# Shaping a helical minibinder against a YlxM family protein

The target is a YlxM family DNA-binding protein from Clostridia, and the sequence used here may represent one domain of it.

Target sequence: MNTIPKINESARLFDFYGTLLTEKQQLIFKLYYYDDLSLGEIAQELNISRQAVYDIIKRTENLLKNYEDNLQLWAKYQKTEKNIKDIKPRLLASNIDGKEKQRLLALLDSLLEN

The site is mostly helical, with a hydrophobic patch bordered by polar side chains. Facing it is a 77-residue minibinder.

Starting binder sequence: SRKEAILKVAKEVFENLLDENGIEFDFDFDIDSPEDLLDRLVDLIKRLEGSGDYDDETRKIAAAVKVAIKLLRKFLR

Predicted complex (target, then binder):
């Protein structure tokens, strides 16, 4: 799995739950997962120990996982996305009027908005 | 249950926001429903803002309470 770009599970959970974190947790998480800074680079930038950076990242990952375990926002999004992916080809192949078909496609896309 | 999950997350979010800001706040979390927690937090925010107290700790507590209230209202709809 390519975890260096912004595709890992923790980064996805942050999209859903990041506003429930402190500003410090958000900053360090973004530096690590979005800006690709190493623990040492973050430690130097914030003038804290490498161990402190690691501890904050691990605590943040655990909070995000625990929030998802209880609220399932990402799992619901994935299920909705899967259902839309199944429905769209059937809608496109239907005999529904072209103008109404475009309205229905737009409504399906709106179900993915957070 | 869904209500138990909402309650657990709301308590954890509130505790995380205060703990990471170095604030030790003794709030009674012997609450069994998210609706009761919401009522308690609404009462708390009224007291905090009604006092006219603007010190930094009080503002941070109020901000954490507001995040928890917003979460509870979102998921209890």
């Amino acid at each position: 799995m390519n975890t260096i770009p912004k595709i890992n599970e923790s980064a996805r959970l942050f999209d859903f739950y990041g506003t429930l974190l402190t500003e410090k947790q958000q900053l360090i998480f973004k530096l690590y997962y979005y800006d690709d800074l190493s623990l040492g680079e973050i430690a130097q930038e914030l003038n804290i120990s490498r161990q402190a950076v690691y501890d904050i990242i691990k605590r943040t990952e655990n909070l995000l996982k625990n929030y998802e375990d209880n609220l399932q926002l990402w799992a619901k999004y994935q299920k909705t996305e899967k259902n839309i992916k199944d429905i769209k080809p059937r809608l496109l192949a239907s005999n529904i009027d072209g103008k109404e078909k475009q309205r229905l496609l737009a409504l399906l896309d709106s179900l993915l908005e957070n | 249950s869904r209500k138990e999950a909402i309650l657990k997350v709301a308590k954890e979010v509130f505790e995380n926001l205060l703990d990471e800001n170095g604030i030790e706040f003794d709030f009674d979390f012997d609450i069994d429903s998210p609706e009761d927690l919401l009522d308690r937090l609404v009462d708390l925010i009224k007291r905090l803002e009604g006092s006219g107290d603007y010190d930094d700790e009080t503002r941070k507590i109020a901000a954490a309470v507001k995040v928890a209230i917003k979460l509870l209202r979102k998921f209890l709809r």

All structures and binding effects described here come from computation, not from experiment.

In the starting model, binder helix 1 lays V9 and V13 across the patch formed by target L20, Y67 and L71. On one side, binder A5 meets target N70; on the other, binder N16, L17 and E20 reach the polar edge at target T22, Q25 and R59. From helix 3, binder L71 rests on target L20, and binder F75 on target L71 and L73. Note that each chain has an L71.

Each step is compared with the reference, the best design up to that point.

## The rim and the supporting helices

Step 1 combines E20Q and F75M, and the predicted effect is strongly negative. In the reference, binder E20 lies against target T22 and Q25, while F75 covers target L71 and L73. The variant cannot be placed reliably on the target, so its contacts are unknown, and the loss of a charge cannot be separated from the loss of a ring. The starting design remains the reference.

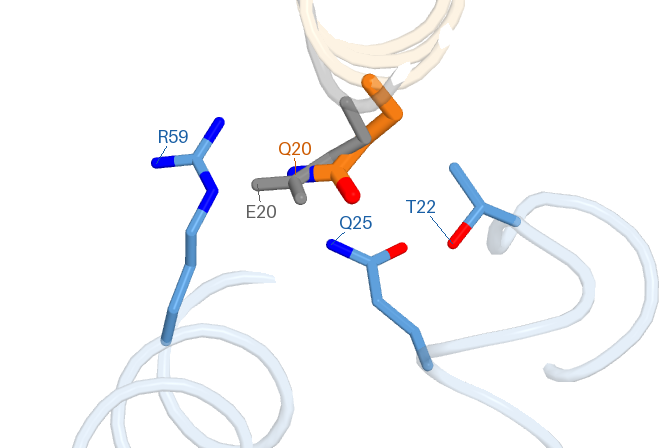
E20Q, with the variant laid onto the earlier pose, shows the old side chain in gray, the new one in orange and target T22, Q25 and R59 in blue. Only one of the repeated predictions is pictured each time, with dashes for its possible hydrogen bonds; the description keeps to bonds found in a majority of the models.

Step 2, A62G in helix 3, leaves predicted binding essentially unchanged. Neither residue makes a lasting contact with the target. Glycine generally weakens helices, but no clear cost appears here, and alanine stays.

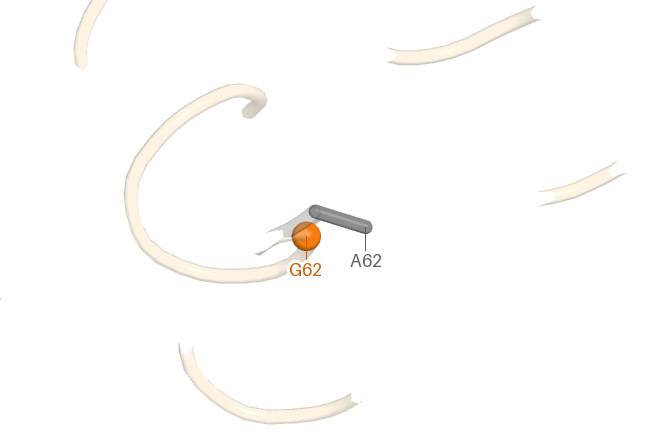
A62G is shown with no target residue close enough to draw.

Step 3 makes the replacement R40H in helix 2, which is predicted to stabilize the complex. Neither arginine nor histidine touches the target consistently, so the contacts do not explain the gain. H40 enters the reference.

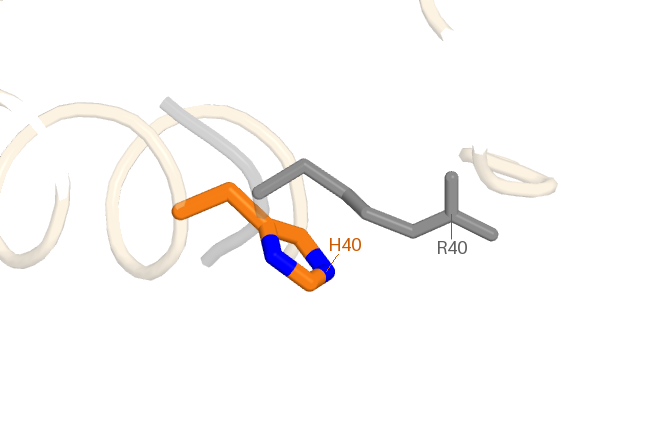
R40H is shown with no target residue in drawing range.

## Helix 1 and its neighbours

Step 4 pairs L17A with D19Y, and the combination is expected to help. Binder L17 leans on target T22, which the shorter alanine only grazes. Binder D19, which forms a salt bridge with target R59 in the current reference, gives way to a tyrosine lying against that arginine. Meanwhile, binder E20 loses a hydrogen bond to target T22 but gains contact with Q25 and its own salt bridge to R59.

A plausible reading is that the arginine now has both an aromatic surface and a countercharge, although neither replacement can be credited alone. Both are carried forward.

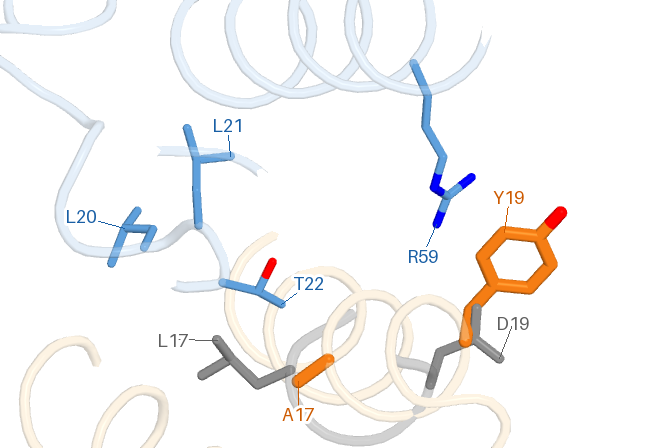
L17A and D19Y appear with target L20, L21, T22 and R59.

Step 5 introduces T58E in helix 3, with a neutral predicted effect. The position has no steady partner on the target before or after the charge is added. The reference keeps threonine.

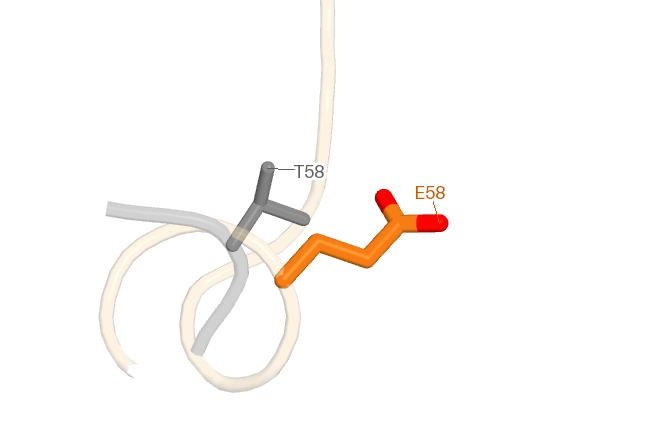
T58E is shown with no target residue near enough to include.

In step 6, V13W and A17N together are predicted to destabilize the complex severely. Binder V13 sits against target L20 and Y67, whereas A17 hardly reaches target T22. The variant has no dependable bound arrangement. Tryptophan may be too large for the space valine fills, but asparagine could also contribute, and both are dropped.

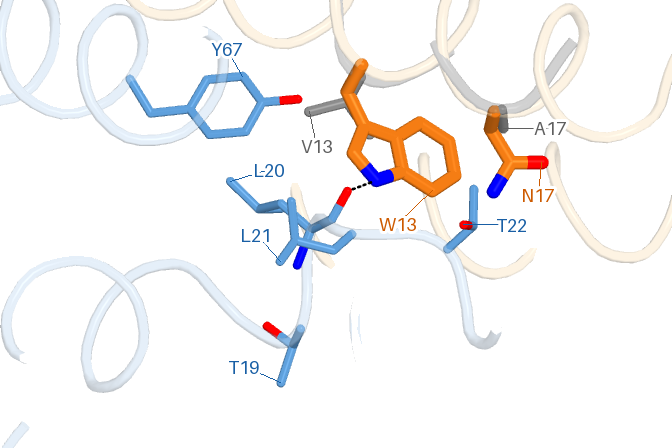
V13W and A17N appear with target T19, L20, L21, T22 and Y67.

Step 7 combines E20S with F75L and is expected to hurt. Serine hydrogen-bonds to target Q25 but gives up glutamate's packing against T22 and Q25 and its salt bridge to R59. Leucine keeps contact with target L71 but not L73, and binder V67 loses its contact with target L20. Shorter reach at either position could account for the decline. Neither replacement is kept.

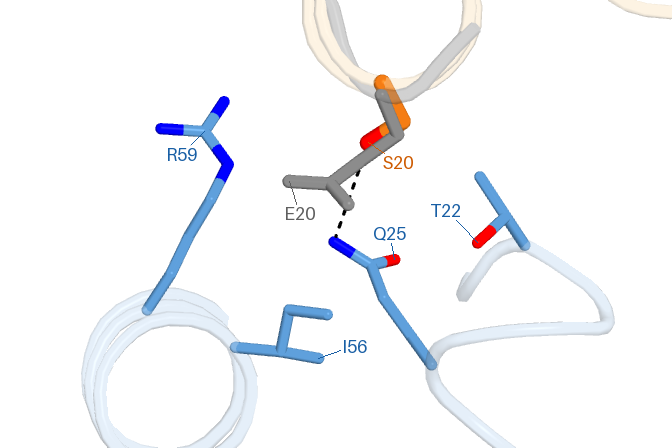
E20S appears with target T22, Q25, I56 and R59.

For step 8, V13H with F75I, the predicted effect is strongly negative. Histidine still meets target L20 but loses Y67, and isoleucine retains target L73 but loses target L71, which binder L71 now touches. Binder E20 also loses its hold on target T22, Q25 and R59. A polar ring in the hydrophobic patch may unsettle helix 1, though the isoleucine's share is unknown. The reference stands.

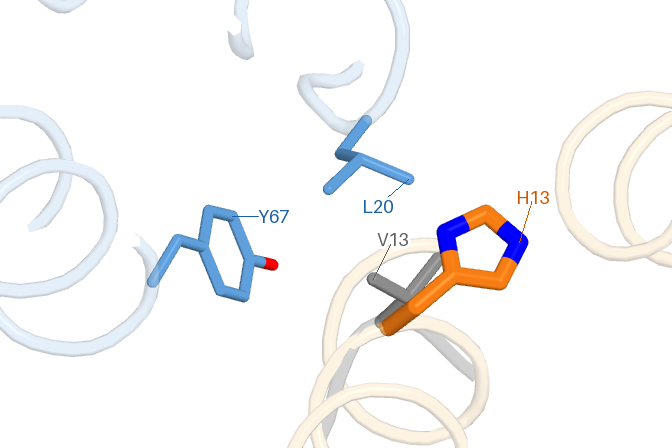
V13H appears with target L20 and Y67.

Step 9, I61A in helix 3, is predicted to destabilize the complex. Neither side chain engages the target steadily, so the interface offers no explanation. Isoleucine may support the binder's own fold, and it is retained.

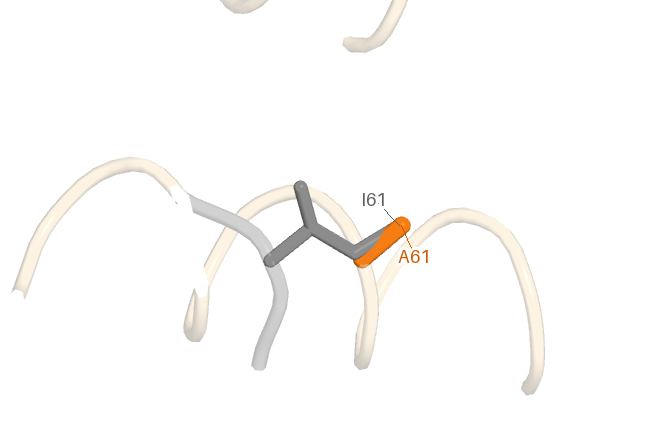
I61A is shown with no target residue close enough to draw.

## Around target N70 and L71

Step 10 makes the replacement A5I in helix 1, which is expected to hurt considerably. Both residues rest against target N70, and the only new contact is a hydrogen bond from binder E20 to target Q25. These contacts do not account for so large a loss. Isoleucine branches close to the backbone and may fit this helical position poorly. Alanine stays.

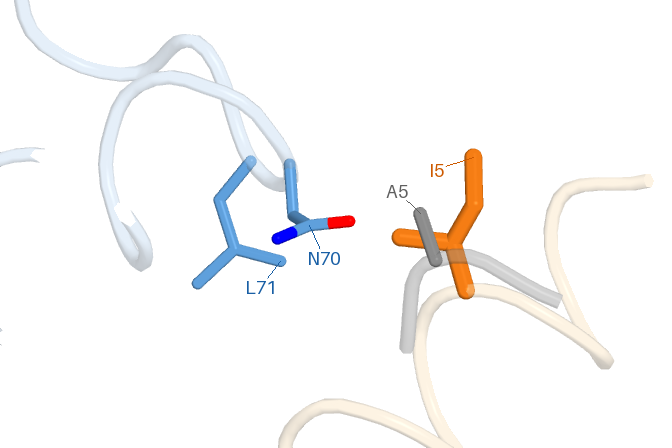
A5I appears with target N70 and L71.

Step 11 combines A5H and L71F in the binder, with little net change in predicted binding. Histidine keeps the contact with target N70 and adds a hydrogen bond to it. Phenylalanine keeps target L20 and also reaches target L71. Added contacts therefore need not improve a design. Size alone may not explain the A5I result either, although the two replacements here could offset each other. Neither is adopted.

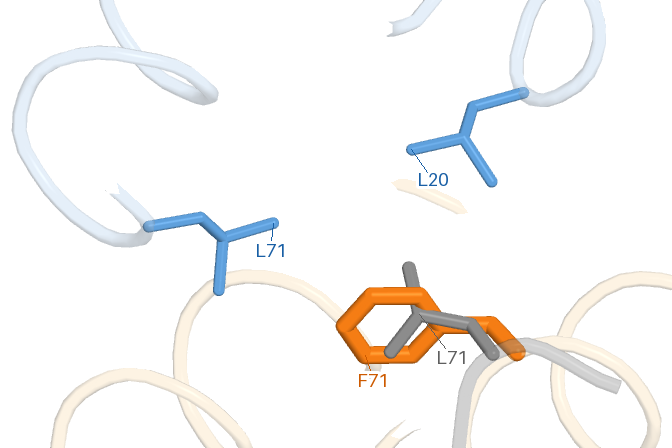
Binder L71F appears with target L20 and L71.

## The polar edge and the scaffold

Step 12 pairs N16D with Y19K, and the predicted effect is strongly negative. In the reference, binder N16 hydrogen-bonds to target Q25 and R59 and touches L63, while Y19 lies against R59. The variant yields no trustworthy placement. Aspartate lacks the hydrogen-bond donor of the asparagine side chain, and lysine brings a positive charge near an arginine, so either could be responsible. Both are discarded.

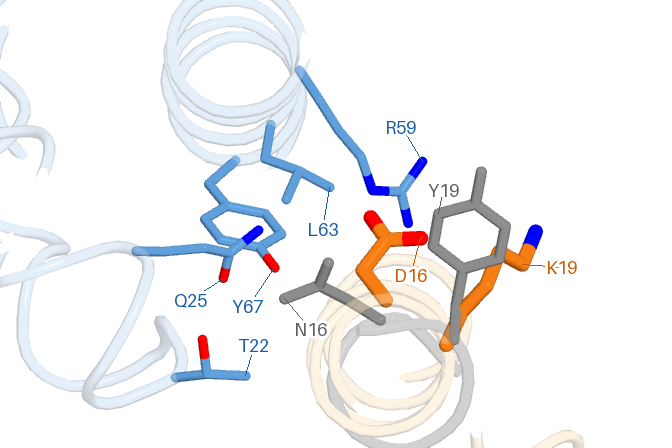
N16D and Y19K, with the variant laid onto the earlier pose, appear with target T22, Q25, R59, L63 and Y67.

Step 13, V65M in helix 3, is expected neither to help nor to hurt. Like valine, the longer methionine finds no regular contact with the target, and the reference is unchanged.

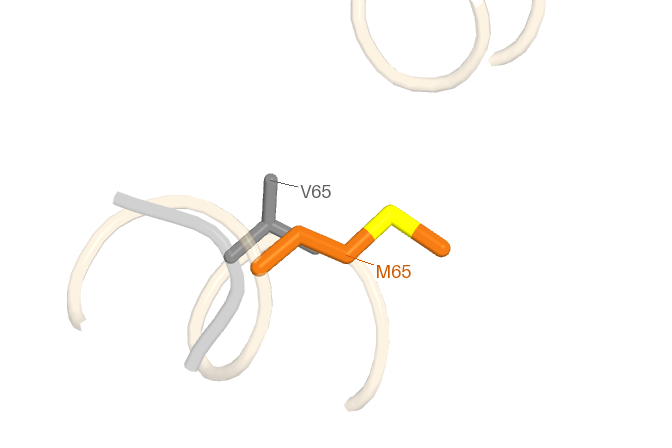
V65M is shown with no target residue in drawing range.

Step 14 makes Y19K alone, which is predicted to destabilize the complex greatly. Without the tyrosine against target R59, the binder again has no reliable pose. Aspartate and tyrosine are both accommodated beside this arginine, which suggests that lysine is repelled by its like charge. Y19K is sufficient to produce a loss like that of step 12, leaving the effect of N16D unresolved. Tyrosine stays.

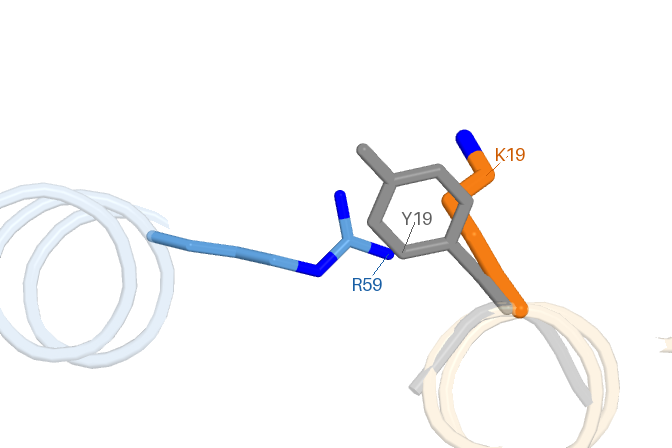
Y19K appears with target R59.

In step 15, S51T in helix 2 has a neutral predicted effect. Both small hydroxyl side chains lack a persistent target contact, and serine is retained.

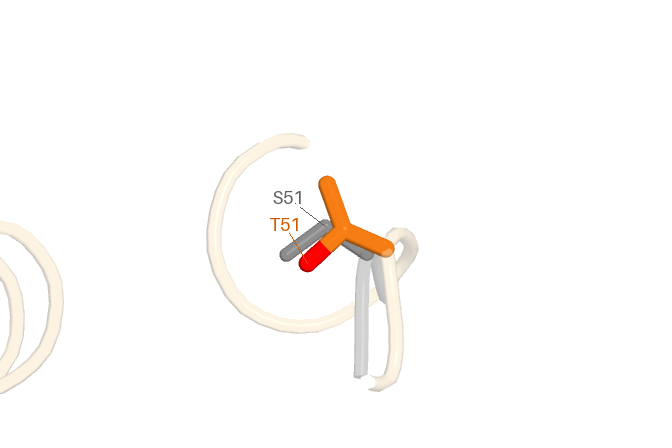
S51T is shown with no target residue near enough to include.

## The contact face of helix 3

Step 16 makes F75M alone, and the predicted effect is positive. Phenylalanine touches target L71 and L73, whereas methionine touches only L73, so the gain is not explained by added contact. A flexible hydrophobic chain may settle here more easily than a rigid ring. M75 joins the reference. The result also casts suspicion on E20Q in step 1, although the surrounding sequence has changed since then.

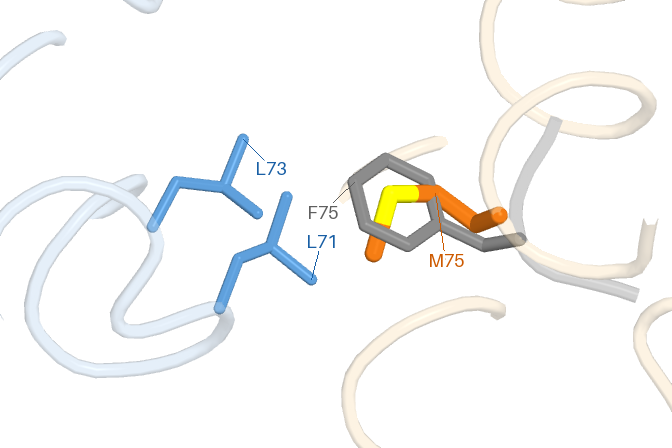
F75M appears with target L71 and L73.

Step 17 introduces L71R in the binder and is expected to hurt badly. Arginine still touches target L20, as leucine does, and adds hydrogen bonds to the backbone of target T19 and L21. Binder M75 gains contact with target L20 while V67 loses it. Binder E20 gains a hydrogen bond to target T22 but loses its Q25 contact and R59 salt bridge. The new bonds probably cannot repay these losses and the cost of placing a charge against a hydrophobic surface. Leucine is kept.

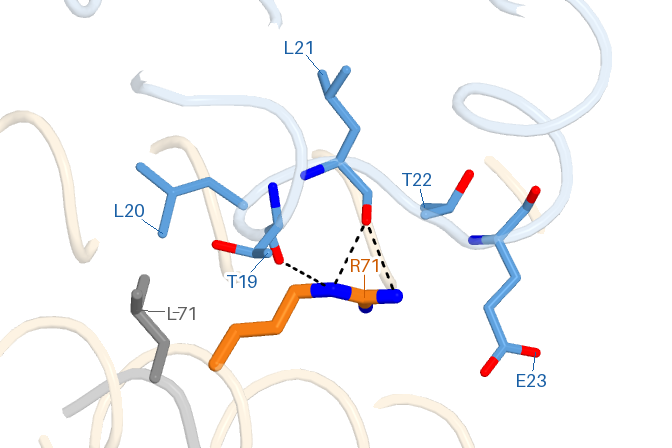
L71R, with the old binder laid onto the new pose, appears with target T19, L20, L21, T22 and E23.

## The assembled interface

The best design is the reference established in step 16, carrying L17A, D19Y, R40H and F75M. It is predicted to bind far better than the starting design, and its interface is modelled with confidence.

Final binder sequence: SRKEAILKVAKEVFENALYENGIEFDFDFDIDSPEDLLDHLVDLIKRLEGSGDYDDETRKIAAAVKVAIKLLRKMLR

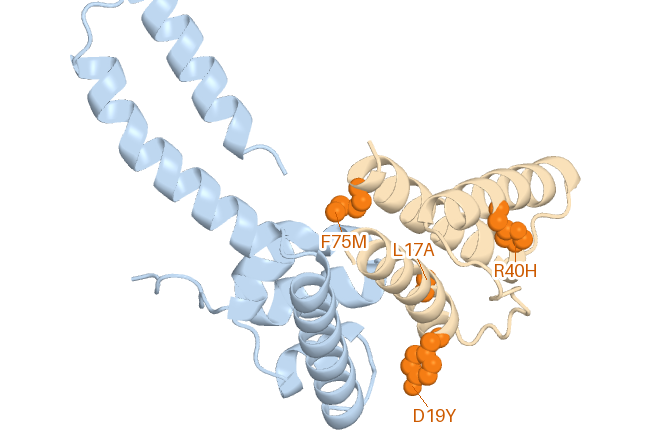
The whole final complex shows the target in pale blue, the binder in pale orange and the side chains that differ from the start as orange spheres.

At the centre of this site, the predictions favor aliphatic side chains: binder V9 and V13 over target L20, Y67 and L71, with binder V67 and L71 closing around target L20. Beside target L73, they prefer methionine to phenylalanine at binder position 75. Away from the interface, they favor binder H40 and I61 for reasons the contacts do not reveal.

Along the polar border, the favored design places a small A5 against target N70 and uses E12 to hydrogen-bond to target N66. Around target Q25 and R59, it offers an amide at position 16, an aromatic ring at 19 and a long acidic side chain at 20.

The predictions argue most clearly against lysine at binder position 19, arginine at 71 and isoleucine at 5. Large rings at 13 and removal of the charge at 20 also look unfavorable, though that evidence comes only from paired replacements.